Designing a minibinder against a C_GCAxxG_C_C family protein

How can a small protein cover a surface where nonpolar side chains lie among charged ones, without burying polar groups that find no partner? That is the problem posed by this helical site and its neighboring loops, on a C_GCAxxG_C_C family protein from Bacillota. All structures and binding outcomes here are computed, not measured.

Target sequence: MNREDYAVSLRNRGYNCAQAVICAFADQCDLSEEQLFAVSECFGSGLGCTEGTCGALTAACMLAGLTTSSRHLDHPDSKARTYMTERNVIHDFKQQAGALVCRDIKGLDTGKVLCECEECVRIAVRLAEQYLFAQEVE

Starting binder, 89 residues: SLKIEYKELIRIARDTIRAIEANPGLTAKQAVDIFLASAKDLVKKYDDKKVKRFYDNAAEIKKLYKPDDDASNAKSMLEEIVEQLLKAQ

Structure prediction before any mutation:
């Protein structure tokens, strides 16, 4: 089962979109799945209120932090590295999902859904694989 | 193999990293200015979407530095550009 299908399966078991995306990469993280599940829970449905950023996208950005941060607490020096990577994720997500904010993607003001939540999860997983967990150059 | 414009941007990023290493007094903003100045003609010459995106992202990230942020933040960003351009597309 590829990671997109796995993330969708997590969502079908009751994970929200943020939980589904980040927990699909639990084997690549040095946090437990329980920790990833808990910390990401607040980001579902646009911060639980639809006014926030898409939870699937936010989870991919959290993965960018986990993979690119130097974790140098005494000399923070990796923020721009994380921003460079996540800007690529964000740009491509916007192109594919149509917007960044939950209520805009869901069409809550316009009546027109730009991207279904399952597809947002799949987009975020593909972008995390592309930009954060890239294959070796052959 | 990589496109020529990717190889050239990698070279420019690596040259800028060497300039940072040779000049410990550089700020992050100064280091990014060196990169942008060096890459400006490449961006115009090839009109490549990915090269332009990295250039524009670096310019926008520069605006987010504090004036005294040291060049280690710029170095790490340039290393990410190199790494991303070397990945399978």
């Amino acid at each position: 089962m590829n990671r997109e299908d796995y993330a969708v399966s997590l969502r079908n078991r009751g994970y929200n979109c943020a939980q589904a995306v980040i927990c699909a990469f639990a084997d690549q993280c040095d946090l437990s799945e329980e920790q990833l599940f808990a910390v990401s829970e607040c980001f579902g449905s646009g911060l639980g209120c639809t006014e926030g950023t898409c939870g699937a996208l936010t989870a991919a950005c959290m993965l960018a932090g986990l993979t690119t941060s130097s974790r140098h607490l005494d000399h923070p020096d990796s923020k721009a590295r994380t921003y460079m990577t996540e800007r690529n994720v964000i740009h491509d997500f916007k192109q594919q999902a149509g917007a960044l904010v939950c209520r805009d993607i869901k069409g809550l003001d316009t009546g027109k859904v730009l991207c279904e939540c399952e597809e947002c999860v799949r987009i975020a997983v593909r972008l995390a694989e592309q930009y954060l967990f890239a294959q070796e150059v052959e | 193999s990589l496109k020529i414009e990717y190889k050239e941007l990698i070279r420019i990023a690596r040259d800028t990293i060497r300039a940072i290493e040779a000049n410990p007094g550089l700020t992050a903003k100064q280091a990014v200015d060196i990169f942008l100045a060096s890459a400006k003609d490449l961006v115009k010459k090839y009109d490549d979407k990915k090269v332009k995106r990295f250039y524009d992202n670096a310019a926008e990230i520069k605006k987010l530095y504090k004036p005294d942020d040291d060049a280690s933040n710029a170095k790490s960003m340039l290393e990410e550009i190199v790494e991303q351009l070397l990945k399978a597309q």

Each round alters the running best, which at first is the starting binder.

1. A variant should be at least as good as the running best. Does Y65F clear that bar? Prediction: yes, and it surpasses it by far. Binder loop residue 65 packs against target Ala80 with or without its hydroxyl. With Phe, binder Asn73 also packs on Ala80 and hydrogen-bonds to its backbone, while binder Asp69 loses its salt bridge to target Lys79. A purely nonpolar ring probably lets this region seat better. Y65F is carried forward.

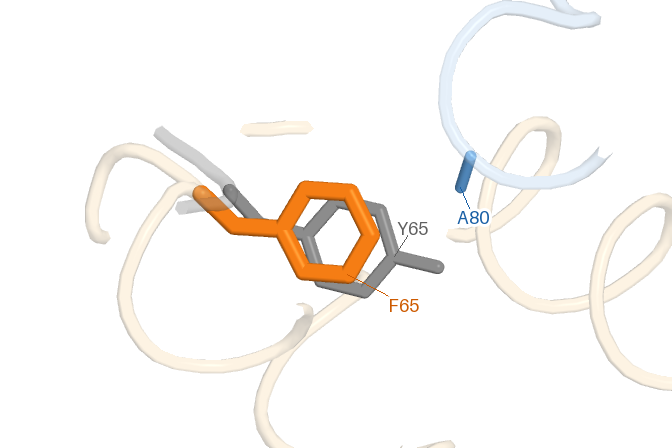
Y65F beside target Ala80, with the old side chain gray, the new one orange and target residues blue. Each close-up shows one of several predicted models, with close polar atoms joined by dashes; only those that persist from model to model count as bonds in the text.

2. In brief, what is the expected effect of S76T on binding? Prediction: essentially none. In binder helix 4, Thr76 hydrogen-bonds to the target's Asp77 backbone and rests against its Arg81, just as Ser does. The hydroxyl survives, and the extra methyl apparently adds little. Ser stays.

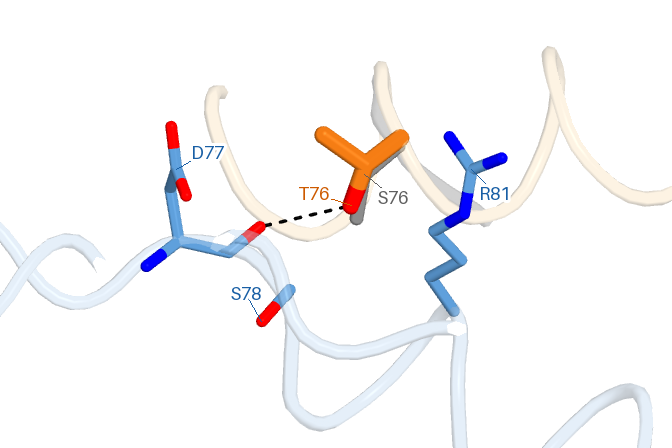
S76T with target Asp77, Ser78 and Arg81.

3. Is E80T deleterious to binding? Prediction: yes. From binder helix 4, Glu80 packs against target Arg81, Met84 and Thr85, forming a salt bridge with the arginine and a hydrogen bond with the threonine. Thr80 retains only the Arg81 packing and seems too short to span this patch. Glu stays.

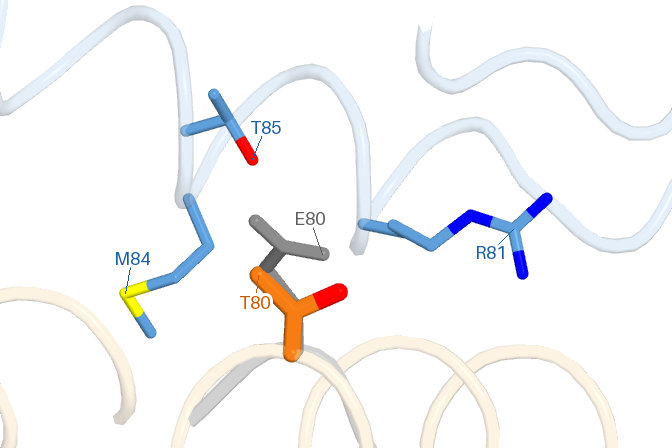
E80T with target Arg81, Met84 and Thr85.

4. Where does the K50M and E83K variant land relative to the running best? Prediction: above it. In binder helix 3, Lys50 has no steady contact, and Met only grazes target Asn88 and Tyr131. In helix 4, Lys83 gives up glutamate's salt bridge to target Arg81 and brushes target Glu136. Binder Glu80 also loses its Arg81 bridge, while binder Lys87 gains a hydrogen bond to the target's Tyr131 backbone. These contacts do not clearly explain the gain, and neither substitution can be credited alone. Both are carried forward.

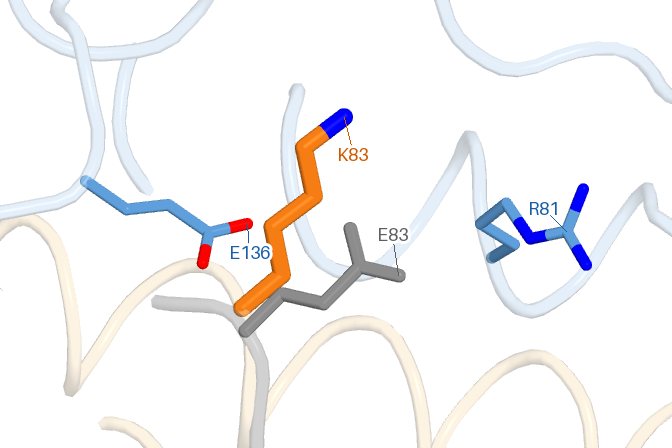
E83K with target Arg81 and Glu136.

5. Does A58G raise, lower or preserve binding? Prediction: it roughly preserves it. Ala and Gly alike make only glancing contact with target Met84 from binder helix 3, so the methyl probably contributes little. Ala stays.

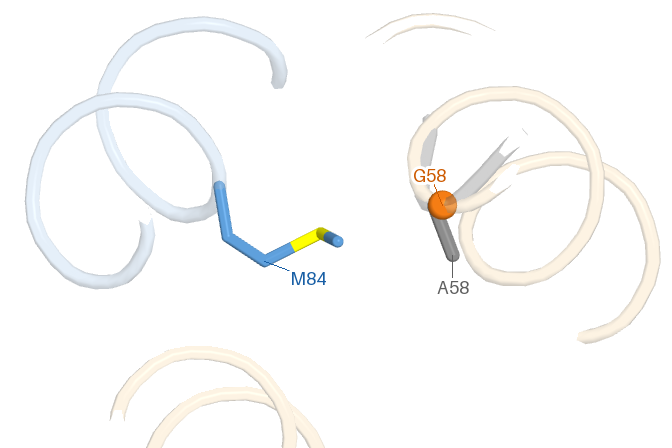
A58G beside target Met84.

6. Does F54D at least match the running best? Prediction: no, it falls far short. Phe54, in binder helix 3, packs against target Met84, which Asp hardly reaches. Binder Asn73 also loses its hydrogen bonds to the target backbone from Ser78 to Ala80. A short, charged group is presumably poor cover for a nonpolar methionine. Phe stays.

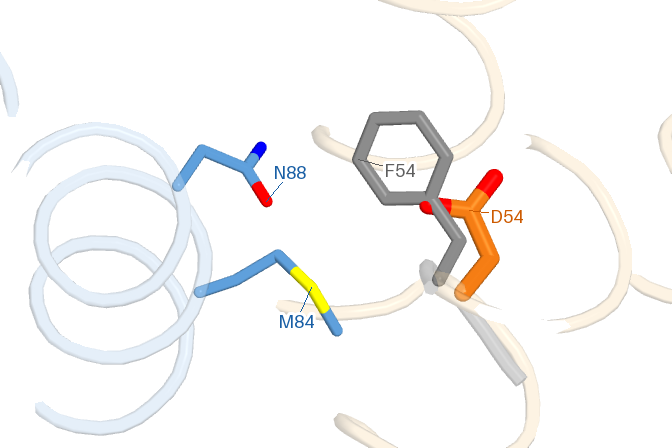
F54D with target Met84 and Asn88.

7. What effect is expected from N73E together with L86P? Prediction: diminished binding. Asn73, in binder helix 4, hydrogen-bonds to the backbone of target Ser78, Lys79 and Ala80. Glu adds a salt bridge to Lys79 but loses the Ser78 bond and the packing on Ala80. Binder residue 86 only skims the target's tail either way, although proline may disturb the end of helix 4, and binder Lys87 loses its bond to target Tyr131. Either substitution could be responsible, and neither is kept.

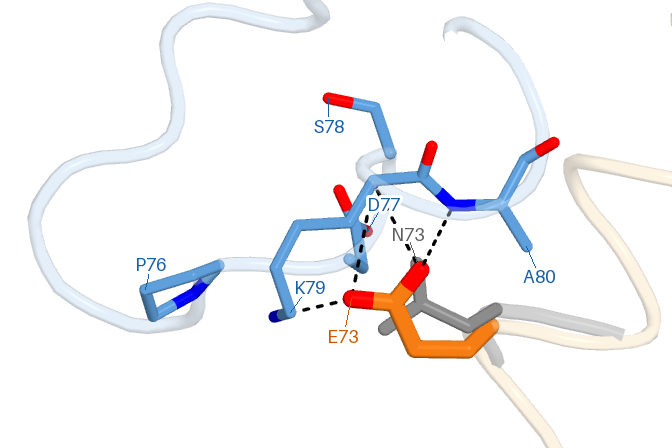
N73E with target Pro76, Asp77, Ser78, Lys79 and Ala80.

8. Does L64V harm binding? Prediction: yes, it is deleterious. Both side chains pack against target Tyr83 from binder helix 3, but with Val, binder Asn73 loses its bond to target Ser78 and its packing on Ala80. The shorter, beta-branched Val may cover the ring less well or suit the helix less. Leu stays.

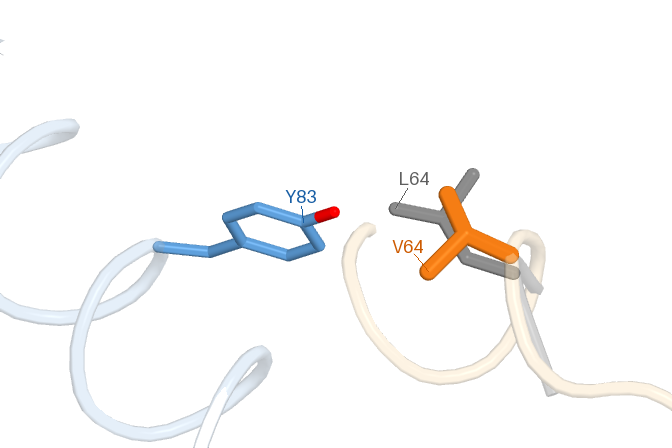
L64V beside target Tyr83.

9. Where does N73Q stand against the running best? Prediction: below it. Binder Gln73 hydrogen-bonds to the target's Pro76 backbone and to Lys79, but gives up the backbone bonds that Asn makes from Ser78 to Ala80. An extra methylene seems to carry the amide past its best position. Asn stays.

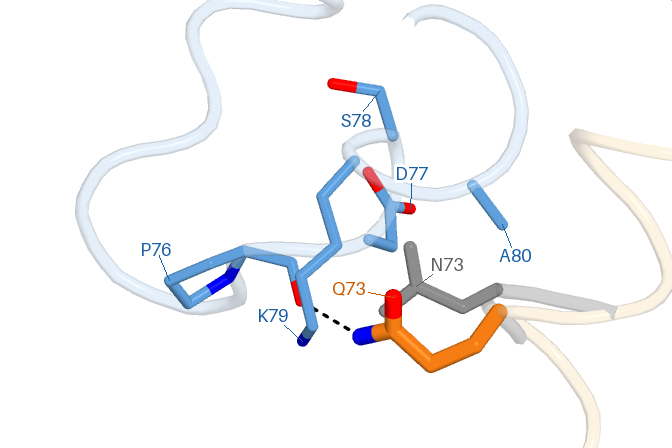
N73Q with target Pro76, Asp77, Ser78, Lys79 and Ala80.

10. Is binding raised, lowered or preserved by K87M? Prediction: it is about preserved. Near the binder's C terminus, Met87 keeps lysine's packing on target Ala134 and Glu136 but loses the hydrogen bond to the Tyr131 backbone, while binder Gln89 gains contact with target Val137. The bond may be dispensable, or offset by that packing. Lys stays.

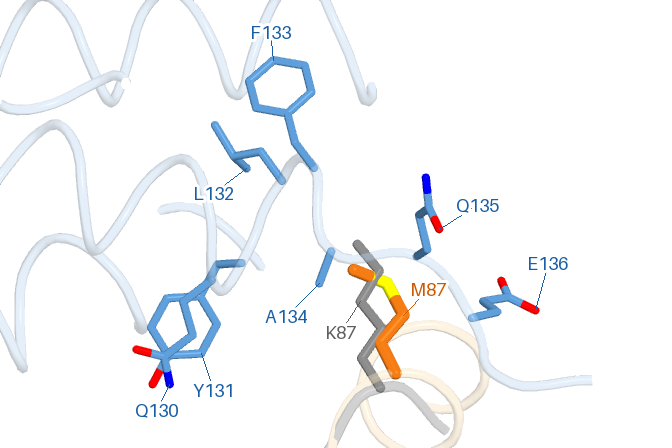
K87M with the target stretch from Gln130 to Glu136.

11. Does the I61L and N73M variant equal or beat the running best? Prediction: no, it falls short. Ile61, in binder helix 3, packs against target Ala80, Tyr83, Met84 and Arg87; Leu loses Ala80. Binder Met73 still touches target Asp77 and Lys79 but cannot replace asparagine's hydrogen bonds. The loss agrees with the other longer side chains at 73, though the two effects cannot be separated. Neither is kept.

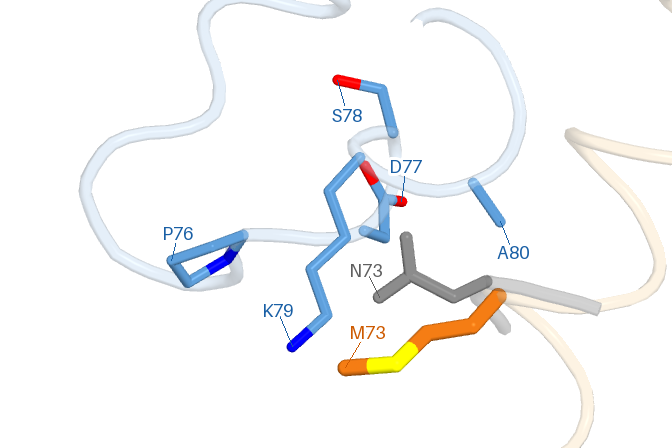
N73M with target Pro76, Asp77, Ser78, Lys79 and Ala80.

12. What should N57Q with M77Y do to binding? Prediction: diminish it greatly. Asn57, in binder helix 3, packs on target Met84 and Arg87 and hydrogen-bonds to Arg87, Asn88 and His91. Met77, in binder helix 4, covers target Ala80 and Met84. The variant yields no reliable bound structure, so its contacts are unknown. Enlarging both residues may crowd the interface, but neither can be singled out, and both are dropped.

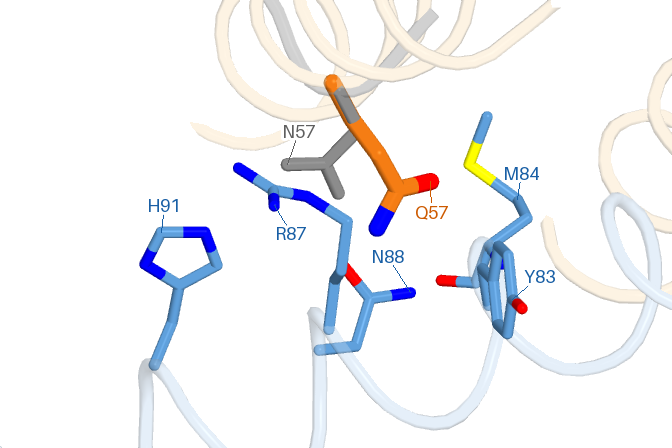
N57Q, laid onto the earlier design's pose, with target Tyr83, Met84, Arg87, Asn88 and His91.

13. Is F65W deleterious to binding? Prediction: yes, severely. Trp still packs against target Ala80, but binder Asn73 loses contact with target Asp77 and its backbone bonds to Ser78 and Lys79. Together with the first round, this suggests that the spot suits a plain phenyl ring better than a larger one bearing a polar group. Phe stays.

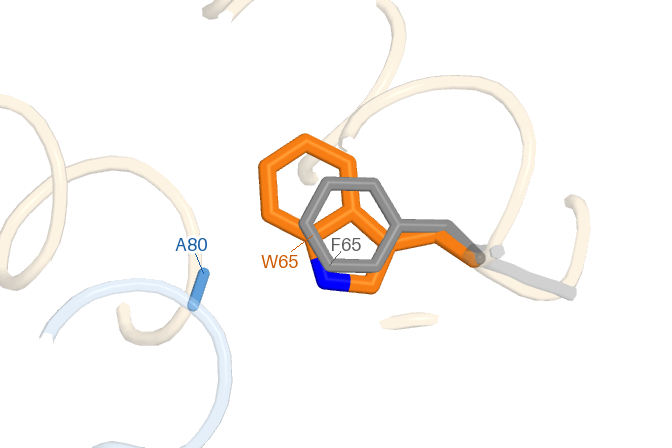
F65W beside target Ala80.

14. Where does S72H with Q89I land relative to the running best? Prediction: far below it. In binder helix 4, Ser72 grazes target Pro76 and Asp77, and His grazes only Asp77. Binder residue 89 has no steady contact in either form. Binder Asn73 loses its bonds to target Ser78 and Lys79, and binder Asn57 its bond to target Asn88. The bulkier His may displace its neighbor, but it is not tested alone. Neither substitution is kept.

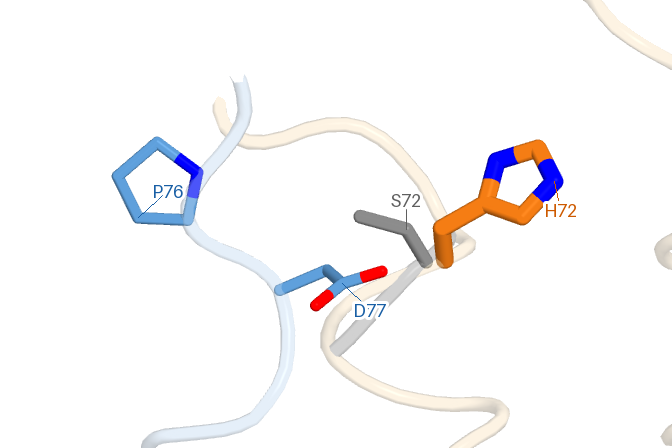
S72H with target Pro76 and Asp77.

15. Does Q84Y raise, lower or preserve binding? Prediction: it lowers it. Gln84, in binder helix 4, hydrogen-bonds to target Thr85 and the Tyr131 backbone. Tyr trades these bonds for packing on Tyr131, and binder Glu80 stops packing against target Met84 and Thr85. A slender amide appears to fit here better than a ring. Gln stays.

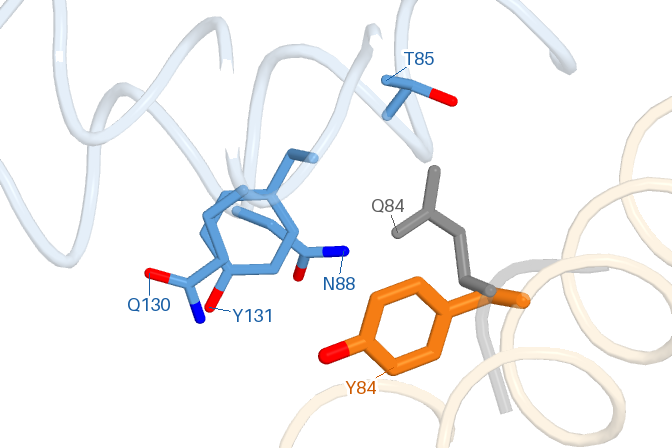
Q84Y with target Thr85, Asn88, Gln130 and Tyr131.

16. Is N57Y at least as good as the running best? Prediction: no, it falls well short. Binder Tyr57 packs against target Met84, Arg87 and Asn88 but makes none of asparagine's hydrogen bonds. A new salt bridge from binder Glu60 to target Arg87 evidently does not compensate. As round 12 also hints, this position seems to need a compact polar group. Asn stays.

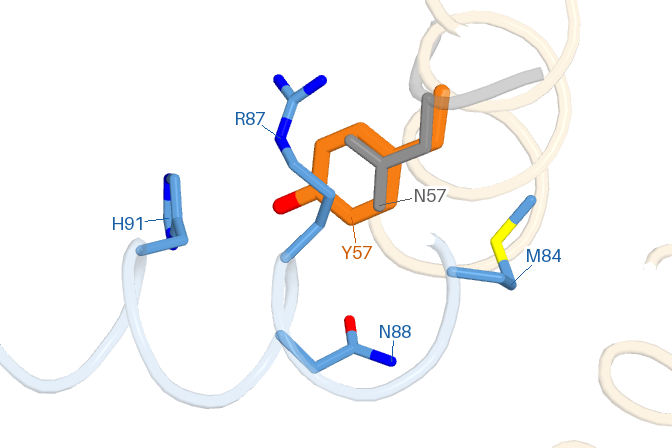
N57Y with target Met84, Arg87, Asn88 and His91.

17. What is the expected effect of A28F? Prediction: enhanced binding. Ala28, in binder helix 2, has no steady target contact, whereas Phe reaches target Ala80. Binder Phe65 gains packing on target Lys79, although binder Asn73 loses that contact, binder Glu80 loses target Met84, and binder Glu79 loses a salt bridge to target Arg81. Added nonpolar cover around Ala80 probably outweighs these losses. A28F is carried forward.

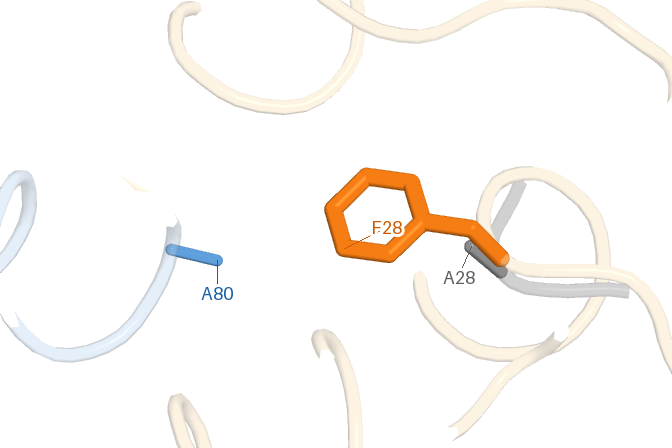
A28F beside target Ala80.

18. Is S38N with K87R harmful to binding? Prediction: no, the pair is about neutral. Residue 38, in binder helix 2, makes no steady target contact either way. Binder Arg87 keeps the backbone bond to target Tyr131, adds others to Leu132 and Ala134, and packs more widely. As in round 10, changing contacts at this edge appears to matter little. Neither is kept.

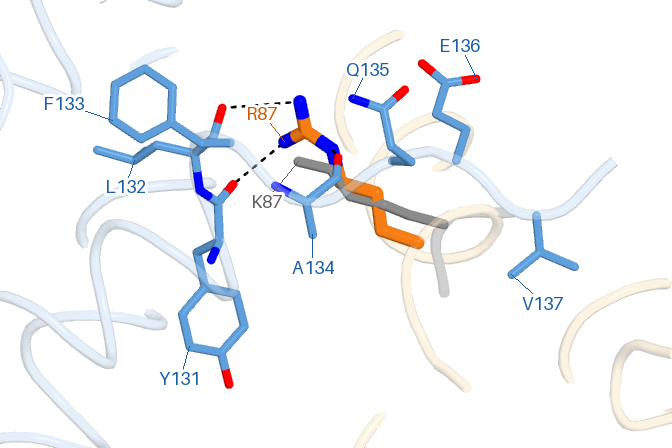
K87R with the target stretch from Tyr131 to Val137.

The best design overall carries A28F, K50M, Y65F and E83K. It is predicted to bind far better than the starting binder, and its interface is modelled with confidence.

Final sequence: SLKIEYKELIRIARDTIRAIEANPGLTFKQAVDIFLASAKDLVKKYDDKMVKRFYDNAAEIKKLFKPDDDASNAKSMLEEIVKQLLKAQ

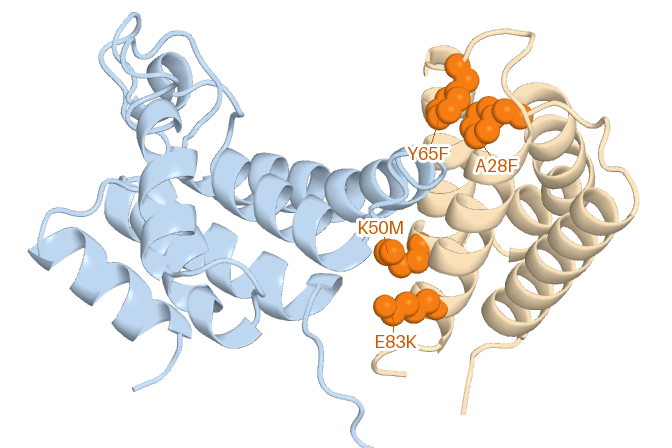
The final complex, with the target pale blue, the binder pale orange and the side chains that differ from the start as orange spheres.

What does this target want from a binder? The predictions favor nonpolar cover over target Ala80, Tyr83 and Met84, supplied by binder Phe28, Phe54, Ile61, Leu64, Phe65, Met77 and Ile81. Ile61 and Met77 are changed only in pairs and Ile81 not at all, so their roles rest mainly on modelled contacts.

Around that patch, the predictions favor polar side chains of the right length. Binder Asn57 meets target Arg87 and Asn88, binder Asn73 follows the target backbone from Ser78 to Ala80, binder Glu80 reaches target Thr85, and binder Gln84 reaches the target's Tyr131 backbone. Binder Arg53, never varied, engages target His91, Asp92 and Tyr131. Binder position 76 accepts Ser or Thr, and 58 and 87 tolerate the changes tried.

The predictions argue against Asp at binder position 54, larger side chains at 57 or 73, Val at 64, Tyr or Trp at 65, Thr at 80 and Tyr at 84. They also caution against chasing salt bridges: every improved variant loses one, and several poorer variants gain one.